Reshaping a nanobody against a viral reverse transcriptase-like protein

The starting design is a nanobody that sits against a putative reverse transcriptase-like protein from a viral metagenome. Its CDR2 loop meets a helical surface, while CDR3 runs alongside a target strand.

Target sequence: MIIYVDSSLREACYVPSGQEPTITPYPEPVTVNVGEYKAVILALEWAENRQLEEVEFLTDSQLVINQVSGKWQCKKAHLLPYRDKVRDILLRVSFIPNYTWSLDWIERGRNLAGKVLE

Starting nanobody: QVQLQESGGGLVQAGGSLRLSCAASGQTSSIFLNGWFRQAPGKEREFVALIYRDGSTTYYADSVQGRFTISRDNAETTVYLQMNSLKPEDTAVYYCAAQTRLETPSPEFFAYWGQGTQVTVSS

Modelled complex:
């Protein structure tokens, strides 16, 4: 299953391919990079709660992908808990049999979740 | 496009120490995550330790927590496993592994593997 992920300043959106979008409002507006991280984390947690076994998560945030992978240093202290949360979730689900998740980058024009938020 | 080679295995008495090395070559800039796994005869391959490329986050299996330390040398793209207080149940072939995509770090999703190095712990 592919899940497209995007954020506005006010809400997260996750779009499982061929299914209806899921929209989760934030309690308060967020900054761009906090929003990108929160949307990825909410999508990961949503998929875990639904016990989805084979998932490819796609985000158009290069910052999230590169900081989680360690290609970029996460120098801003307020982003560290979000980066570590993504890493922790990927590790946690790896202990569940048959769970095969990936987190990859997608260009903005191809991100179905971005179209929902527009 | 990534090659991995383990070294440092051998025979050691219980309570002893070994340091394993995993040298990476090829497109090593694409590696996001390194891991150590082990496989004892007649058992499934099991997770031992993981380290992210930036060195800031490590994970350990419960069976080795506090005895083993994973680390990396930023200058040489080499990953180490320091194994202390070794026990006979640590006897296995140890494999290093690498991921070049952000995936669940289970053994079936590591794209690159070394050939393995034998560690034997005598009682």
């Amino acid at each position: 299953m592919i899940i497209y992920v995007d954020s506005s300043l006010r809400e997260a959106c996750y779009v499982p391919s061929g299914q209806e979008p899921t929209i989760t409002p934030y309690p308060e507006p967020v900054t761009v990079n906090v929003g990108e991280y929160k949307a990825v984390i909410l999508a990961l947690e949503w998929a875990e709660n639904r016990q989805l076994e084979e998932v490819e998560f796609l985000t158009d945030s290069q910052l999230v992908i590169n900081q989680v992978s360690g290609k970029w240093q996460c120098k801003k202290a307020h982003l560290l808990p979000y980066r570590d949360k993504v890493r922790d979730i990927l590790l946690r689900v790896s202990f569940i049999p048959n769970y095969t998740w990936s987190l990859d980058w997608i260009e903005r024009g191809r991100n179905l979740a971005g179209k929902v938020l527009e | 496009q990534v090659q991995l080679q383990e070294s440092g295995g051998g025979l050691v008495q219980a309570g002893g120490s070994l340091r394993l090395s995993c040298a990476a070559s090829g497109q090593t800039s694409s590696i996001f995550l390194n891991g150590w796994f082990r496989q004892a005869p007649g058992k499934e391959r099991e997770f031992v330790a993981l380290i992210y490329r930036d060195g800031s986050t490590t994970y350990y299996a419960d069976s080795v927590q506090g005895r083993f330390t994973i680390s990396r040398d930023n200058a040489e793209t080499t990953v180490y496993l320091q194994m202390n207080s070794l026990k006979p149940e640590d006897t296995a072939v140890y494999y290093c592994a690498a991921q070049t995509r952000l995936e669940t770090p289970s053994p079936e999703f590591f794209a690159y593997w070394g050939q393995g190095t034998q560690v034997t712990v005598s009682s």

Numbering is sequential along each chain and follows no antibody scheme. In CDR2, binder Asp54 and Ser56 engage target Arg83 and Arg87. In CDR3, binder Leu102 and Thr104 form backbone hydrogen bonds with target Leu103 and Trp101, respectively. All structures and binding outcomes here are computer predictions, not measurements. Each round alters the template, meaning the best design so far.

Round 1: what happens with Tyr59Asp in CDR2 and Thr104Ile in CDR3?

Result: predicted binding is greatly reduced, and the variant cannot be placed reliably. In the template, Tyr59 hydrogen-bonds to target Asp88 and rests on Leu91, while binder Thr104 lies against target Ser94 and Trp101. Aspartate may repel Asp88, and isoleucine lacks threonine's hydroxyl, but this round cannot separate the two effects.

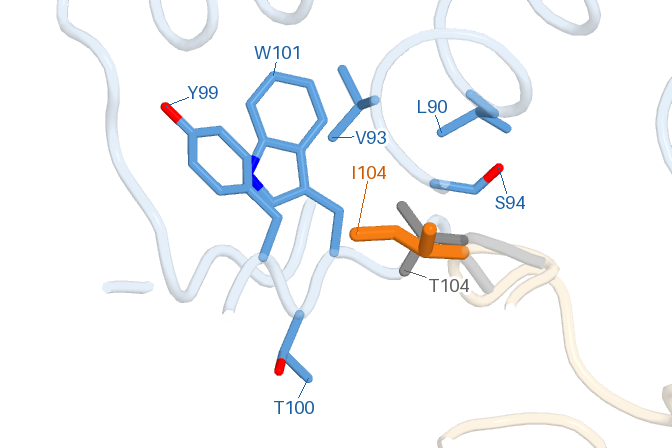
Thr104Ile near target Ser94, Tyr99 and Trp101, with the old side chain gray, the new one orange and target residues blue. Dashes in these pictures mark polar contacts in a single prediction; the description keeps to bonds found in a majority of the models.

Round 2: how do Tyr59Gln and the CDR3 changes Leu102His and Ser106Gly fare together?

Result: the modelled interaction gets much weaker, leaving no dependable structure. The template's Leu102 contacts target Val68 and Leu103, a nonpolar setting that may suit histidine poorly. Losing the Tyr59 ring could also matter, whereas binder Ser106 only grazes the target. The starting design remains the template.

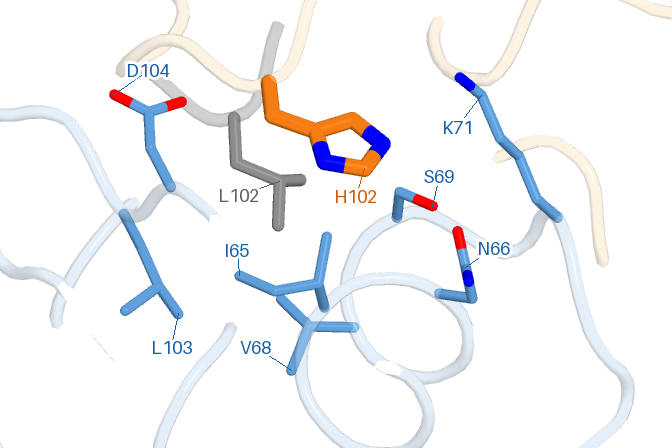
Leu102His near target Ile65, Val68 and Leu103.

Round 3: what does Pro105Met do in CDR3?

Result: predicted binding is improved, and this becomes the template. Proline contacts target Leu91 and Ser94. Methionine reaches both Leu90 and Leu91, and its backbone hydrogen-bonds to Ser94. The longer, flexible side chain probably covers this hydrophobic patch better. Binder Thr104 also gains a hydrogen bond to the backbone of target Tyr99, although binder Tyr59 and Glu103 lose some contact.

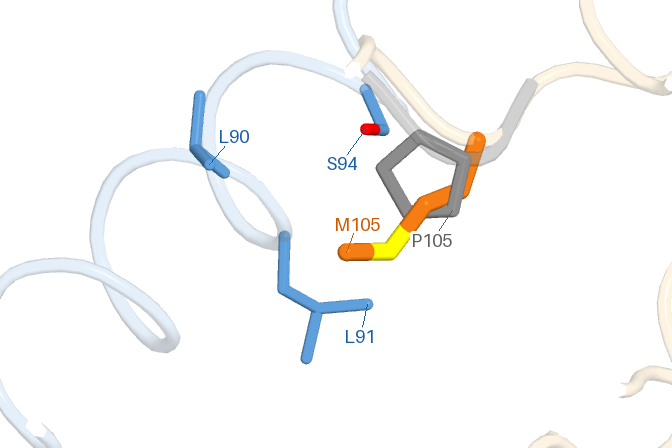
Pro105Met beside target Leu90, Leu91 and Ser94.

Round 4: what follows from Leu102Thr with Ser106Pro?

Result: the modelled interaction is far weaker, with no trustworthy placement. In the template, Leu102 nestles among target Ile65, Val68, Ser69 and Leu103. Threonine may be too short and polar for that space, and proline may constrain the loop. Either could be responsible.

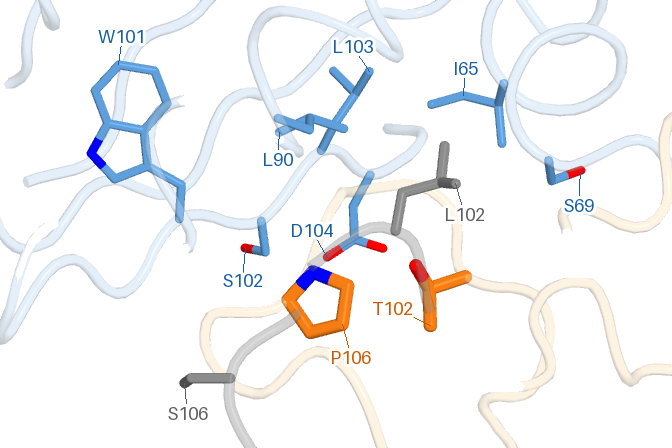
Leu102Thr and Ser106Pro laid onto the template's pose, near target Ile65, Ser69 and Leu103.

Round 5: how does CDR1 take Phe32Trp?

Result: predicted binding is sharply reduced. Both rings rest on target Ser69. Binder Thr104 loses a hydrogen bond to the backbone of target Trp101, while CDR3 gains some packing. The bulkier ring may shift the binder, but the contacts do not clearly explain so large a drop.

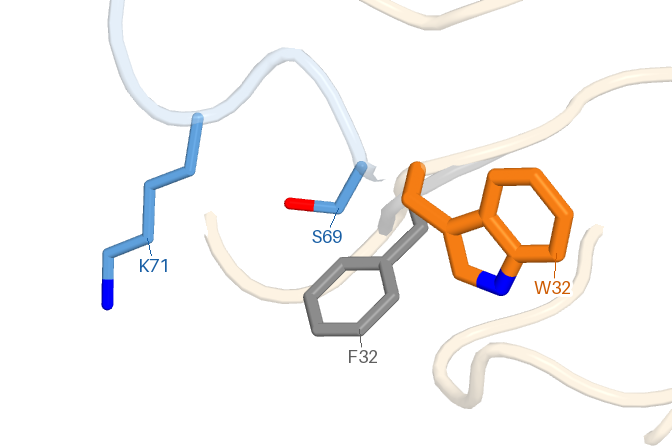
Phe32Trp beside target Ser69 and Lys71.

Round 6: what about Leu102Tyr and Glu108His, both in CDR3?

Result: the modelled interaction gets much weaker, and the binder's position becomes uncertain. Glu108 has no stable target contact, so suspicion falls on tyrosine crowding the space that leucine fills, though neither change is tested alone.

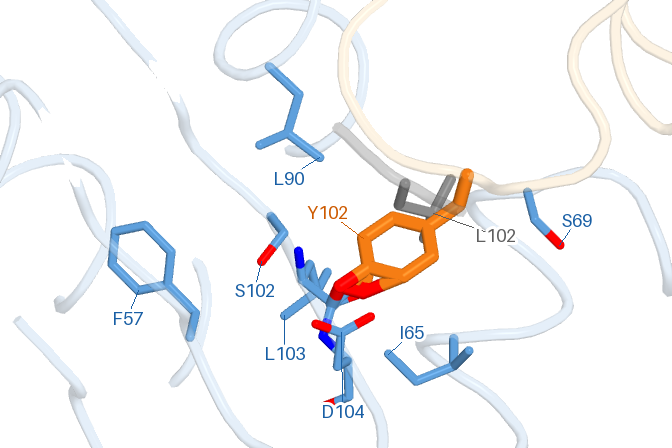
Leu102Tyr near target Ile65, Ser69, Leu90 and Leu103.

Round 7: what is the effect of Arg101Tyr in CDR3?

Result: predicted binding is greatly reduced, and no reliable arrangement emerges. Arg101 forms a salt bridge with target Asp104. Neutral tyrosine cannot replace that charge pairing, which is a likely reason for the loss.

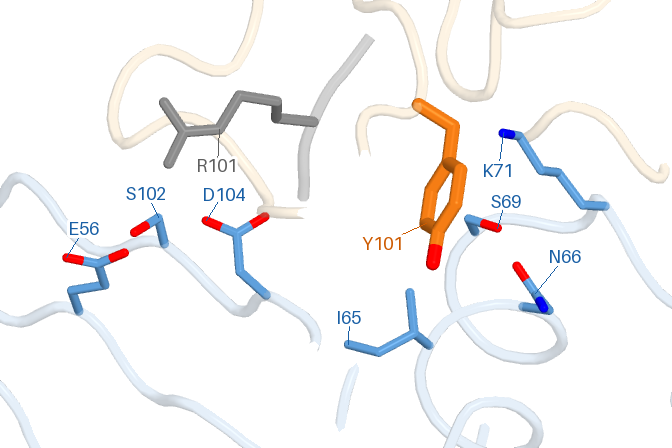
Arg101Tyr laid onto the template's pose, near target Ser102 and Asp104.

Round 8: how does Thr104Ile behave on its own?

Result: the modelled interaction is far weaker, and the variant's contacts cannot be trusted. Besides its backbone pairing, the template's Thr104 hydrogen-bonds to the backbones of target Tyr99 and Trp101. Isoleucine is similarly branched but larger and has no hydroxyl, suggesting that this site needs a small polar group. The template still carries only Pro105Met.

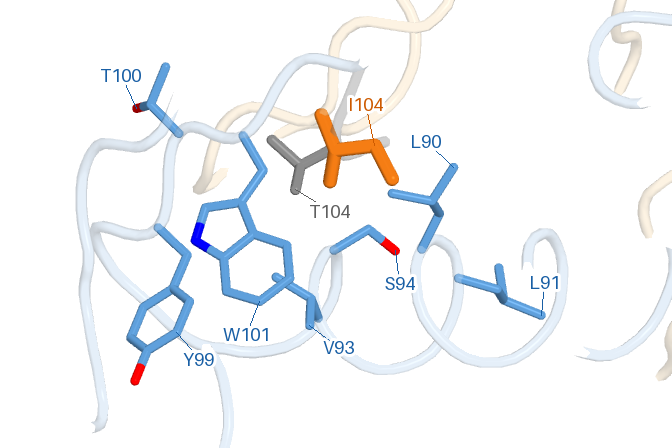
Thr104Ile among target Val93, Ser94, Tyr99 and Trp101.

Round 9: what happens when Phe32Ile is paired with Glu103Gly in CDR3?

Result: the modelled interaction gets stronger, and both changes enter the template. Ile32 keeps the contact with target Ser69 and adds Lys71. Gly103, like the glutamate before it, only brushes the target. Elsewhere, binder Tyr59 gains packing and a hydrogen bond with target Arg87. A compact side chain at 32 may fit better, or glycine may ease the loop into place, so the credit belongs to the pair.

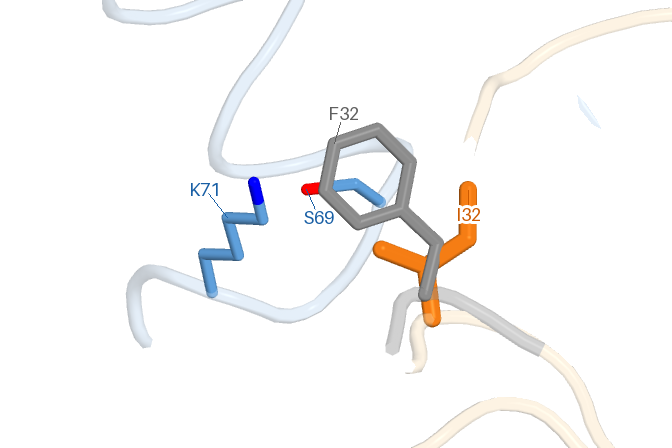
Phe32Ile beside target Ser69 and Lys71.

Round 10: what does Ser106Gly do alone?

Result: predicted binding is essentially unchanged, so the template stays. Serine and glycine both just skim target Ser94. This suggests that the loss in round 2 comes from the other changes, although the template there is different.

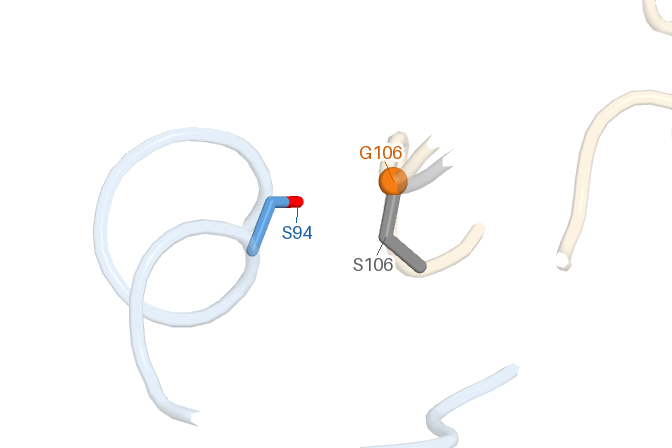
Ser106Gly near target Ser94.

Round 11: how does Tyr52Phe in CDR2 combine with Ser106Gly and Pro107Ala in CDR3?

Result: the modelled interaction stays about level, and none is kept. Either ring at 52 lies against target Arg87, so the hydroxyl appears dispensable. Positions 106 and 107 make little or no contact before or after. Binder Tyr59 loses its hold on target Arg87 without an evident net cost.

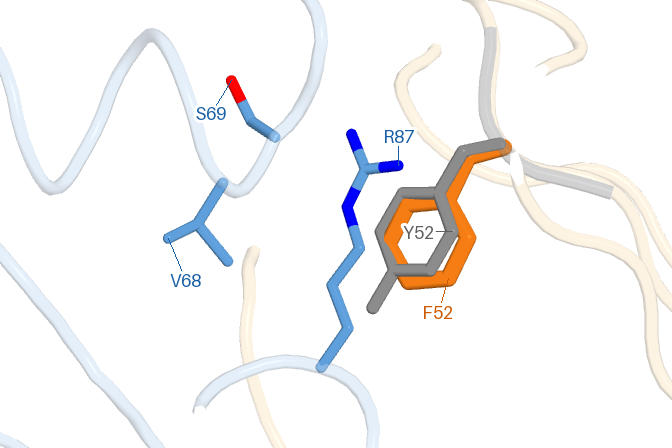
Tyr52Phe near target Val68, Ser69 and Arg87.

Round 12: what comes of Asn34Thr in CDR1?

Result: predicted binding is about the same, and the template is retained. Neither side chain steadily touches the target. Binder Ile32 and Tyr59 lose packing against target Lys71 and Arg87, respectively, to little apparent effect.

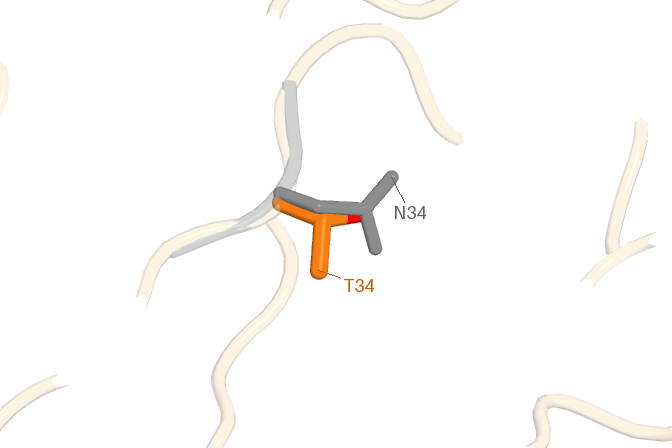
Asn34Thr, with no target residue close enough to draw.

Round 13: how does the binder respond to Gly103Leu?

Result: the modelled interaction is little changed, so glycine stays. The new leucine leans on target Ser102, but binder Leu102 loses target Ile65, and binder Thr104 loses target Thr100. The gain and losses may cancel.

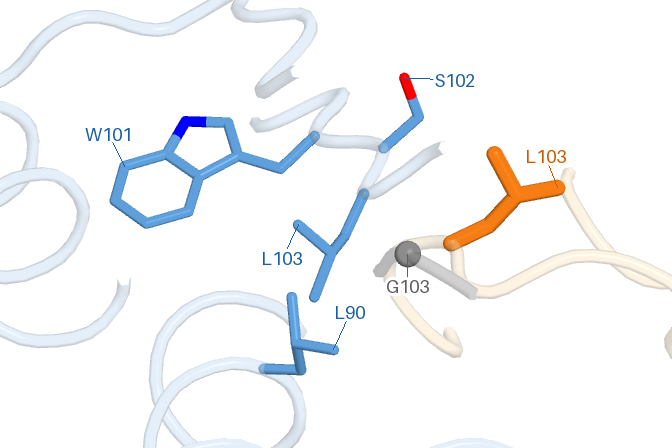
Gly103Leu beside target Trp101, Ser102 and Leu103.

Round 14: what happens with Leu33Ile in CDR1, together with Asn34Thr and Tyr52Phe?

Result: predicted binding is improved, and all three join the template. Positions 33 and 34 still make no lasting target contact, and Phe52 keeps the ring against target Arg87. The differences lie elsewhere: binder Leu50, Tyr59 and Thr104 gain contact with target Leu91, Phe95 and Val93, respectively, while Tyr59 gives up its links to target Arg87 and Asp88. The binder may settle further onto the hydrophobic surface. Asn34Thr and Tyr52Phe appear in earlier neutral rounds, but Leu33Ile is not isolated, so the combination may be what matters.

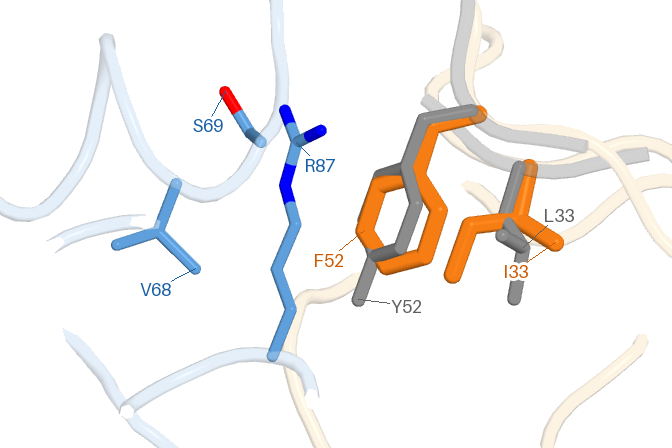
Tyr52Phe and Leu33Ile, shown with target Val68, Ser69 and Arg87.

Round 15: what do Ser56Ala in CDR2 and Leu102Asp produce?

Result: the modelled interaction gets far weaker. Alanine loses serine's hydrogen bonds to target Arg83 and Arg87. Aspartate contacts target Ser69 and forms a salt bridge with Lys71, but gives up leucine's packing against target Val68, Leu90 and Leu103, along with the backbone bond to Leu103. The new charge pair apparently cannot repay the combined losses, and neither change is kept.

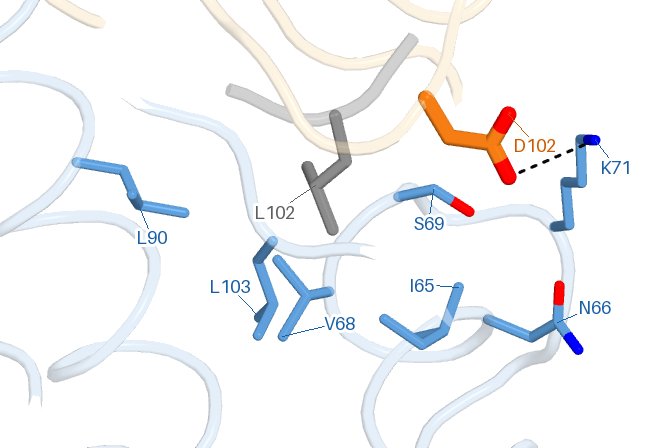
Leu102Asp among target Val68, Ser69, Lys71 and Leu103.

Round 16: what does Thr100Val do in the binder's CDR3?

Result: predicted binding is effectively unchanged, and the template stands. Neither residue has a stable target contact. Neighbouring Arg101 gains a hydrogen bond to target Ser102, with no clear benefit.

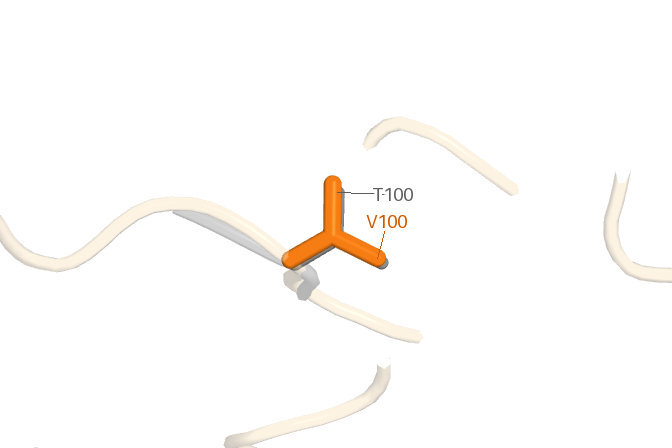
Thr100Val, with no target residue near enough to show.

The best design overall comes from round 14 and carries Phe32Ile, Leu33Ile, Asn34Thr, Tyr52Phe, Glu103Gly and Pro105Met. Its predicted binding is greatly improved over the start, and its interface is modelled with confidence.

Final nanobody: QVQLQESGGGLVQAGGSLRLSCAASGQTSSIIITGWFRQAPGKEREFVALIFRDGSTTYYADSVQGRFTISRDNAETTVYLQMNSLKPEDTAVYYCAAQTRLGTMSPEFFAYWGQGTQVTVSS

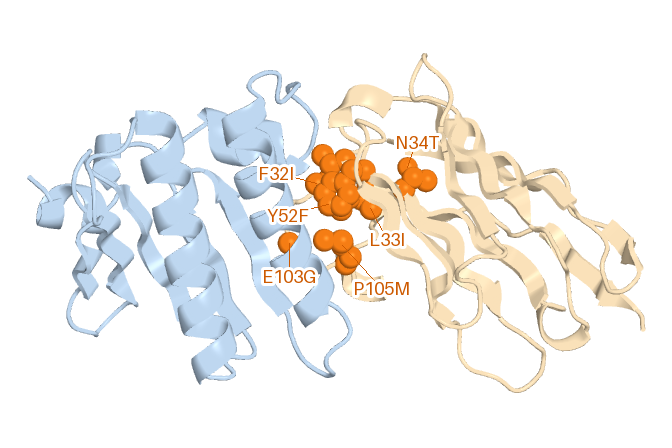
The whole final complex, with the target pale blue, the binder pale orange and side chains that differ from the start as orange spheres.

Against this target, the predictions favor a CDR3 that pairs its backbone with target Trp101 and Leu103. That loop does best with a positive charge at 101 facing target Asp104, hydrophobic leucine at 102, threonine's small hydroxyl-bearing side chain at 104, and methionine at 105 reaching target Leu90 and Leu91. In CDR2, the favored design meets target Arg83 and Arg87 with acidic Asp54 and polar Ser56 and Thr57. It also lays aromatic rings on the target, from position 52 onto Arg87 and from 59 onto Leu91 and Phe95. Compact isoleucine suits binder position 32, while 100, 103, 106 and 107 tolerate some variation.

The predictions argue against tryptophan at 32, tyrosine at 101 and isoleucine at 104. Polar or charged replacements for Leu102 and Tyr59 also look risky, though each is tested only alongside other changes.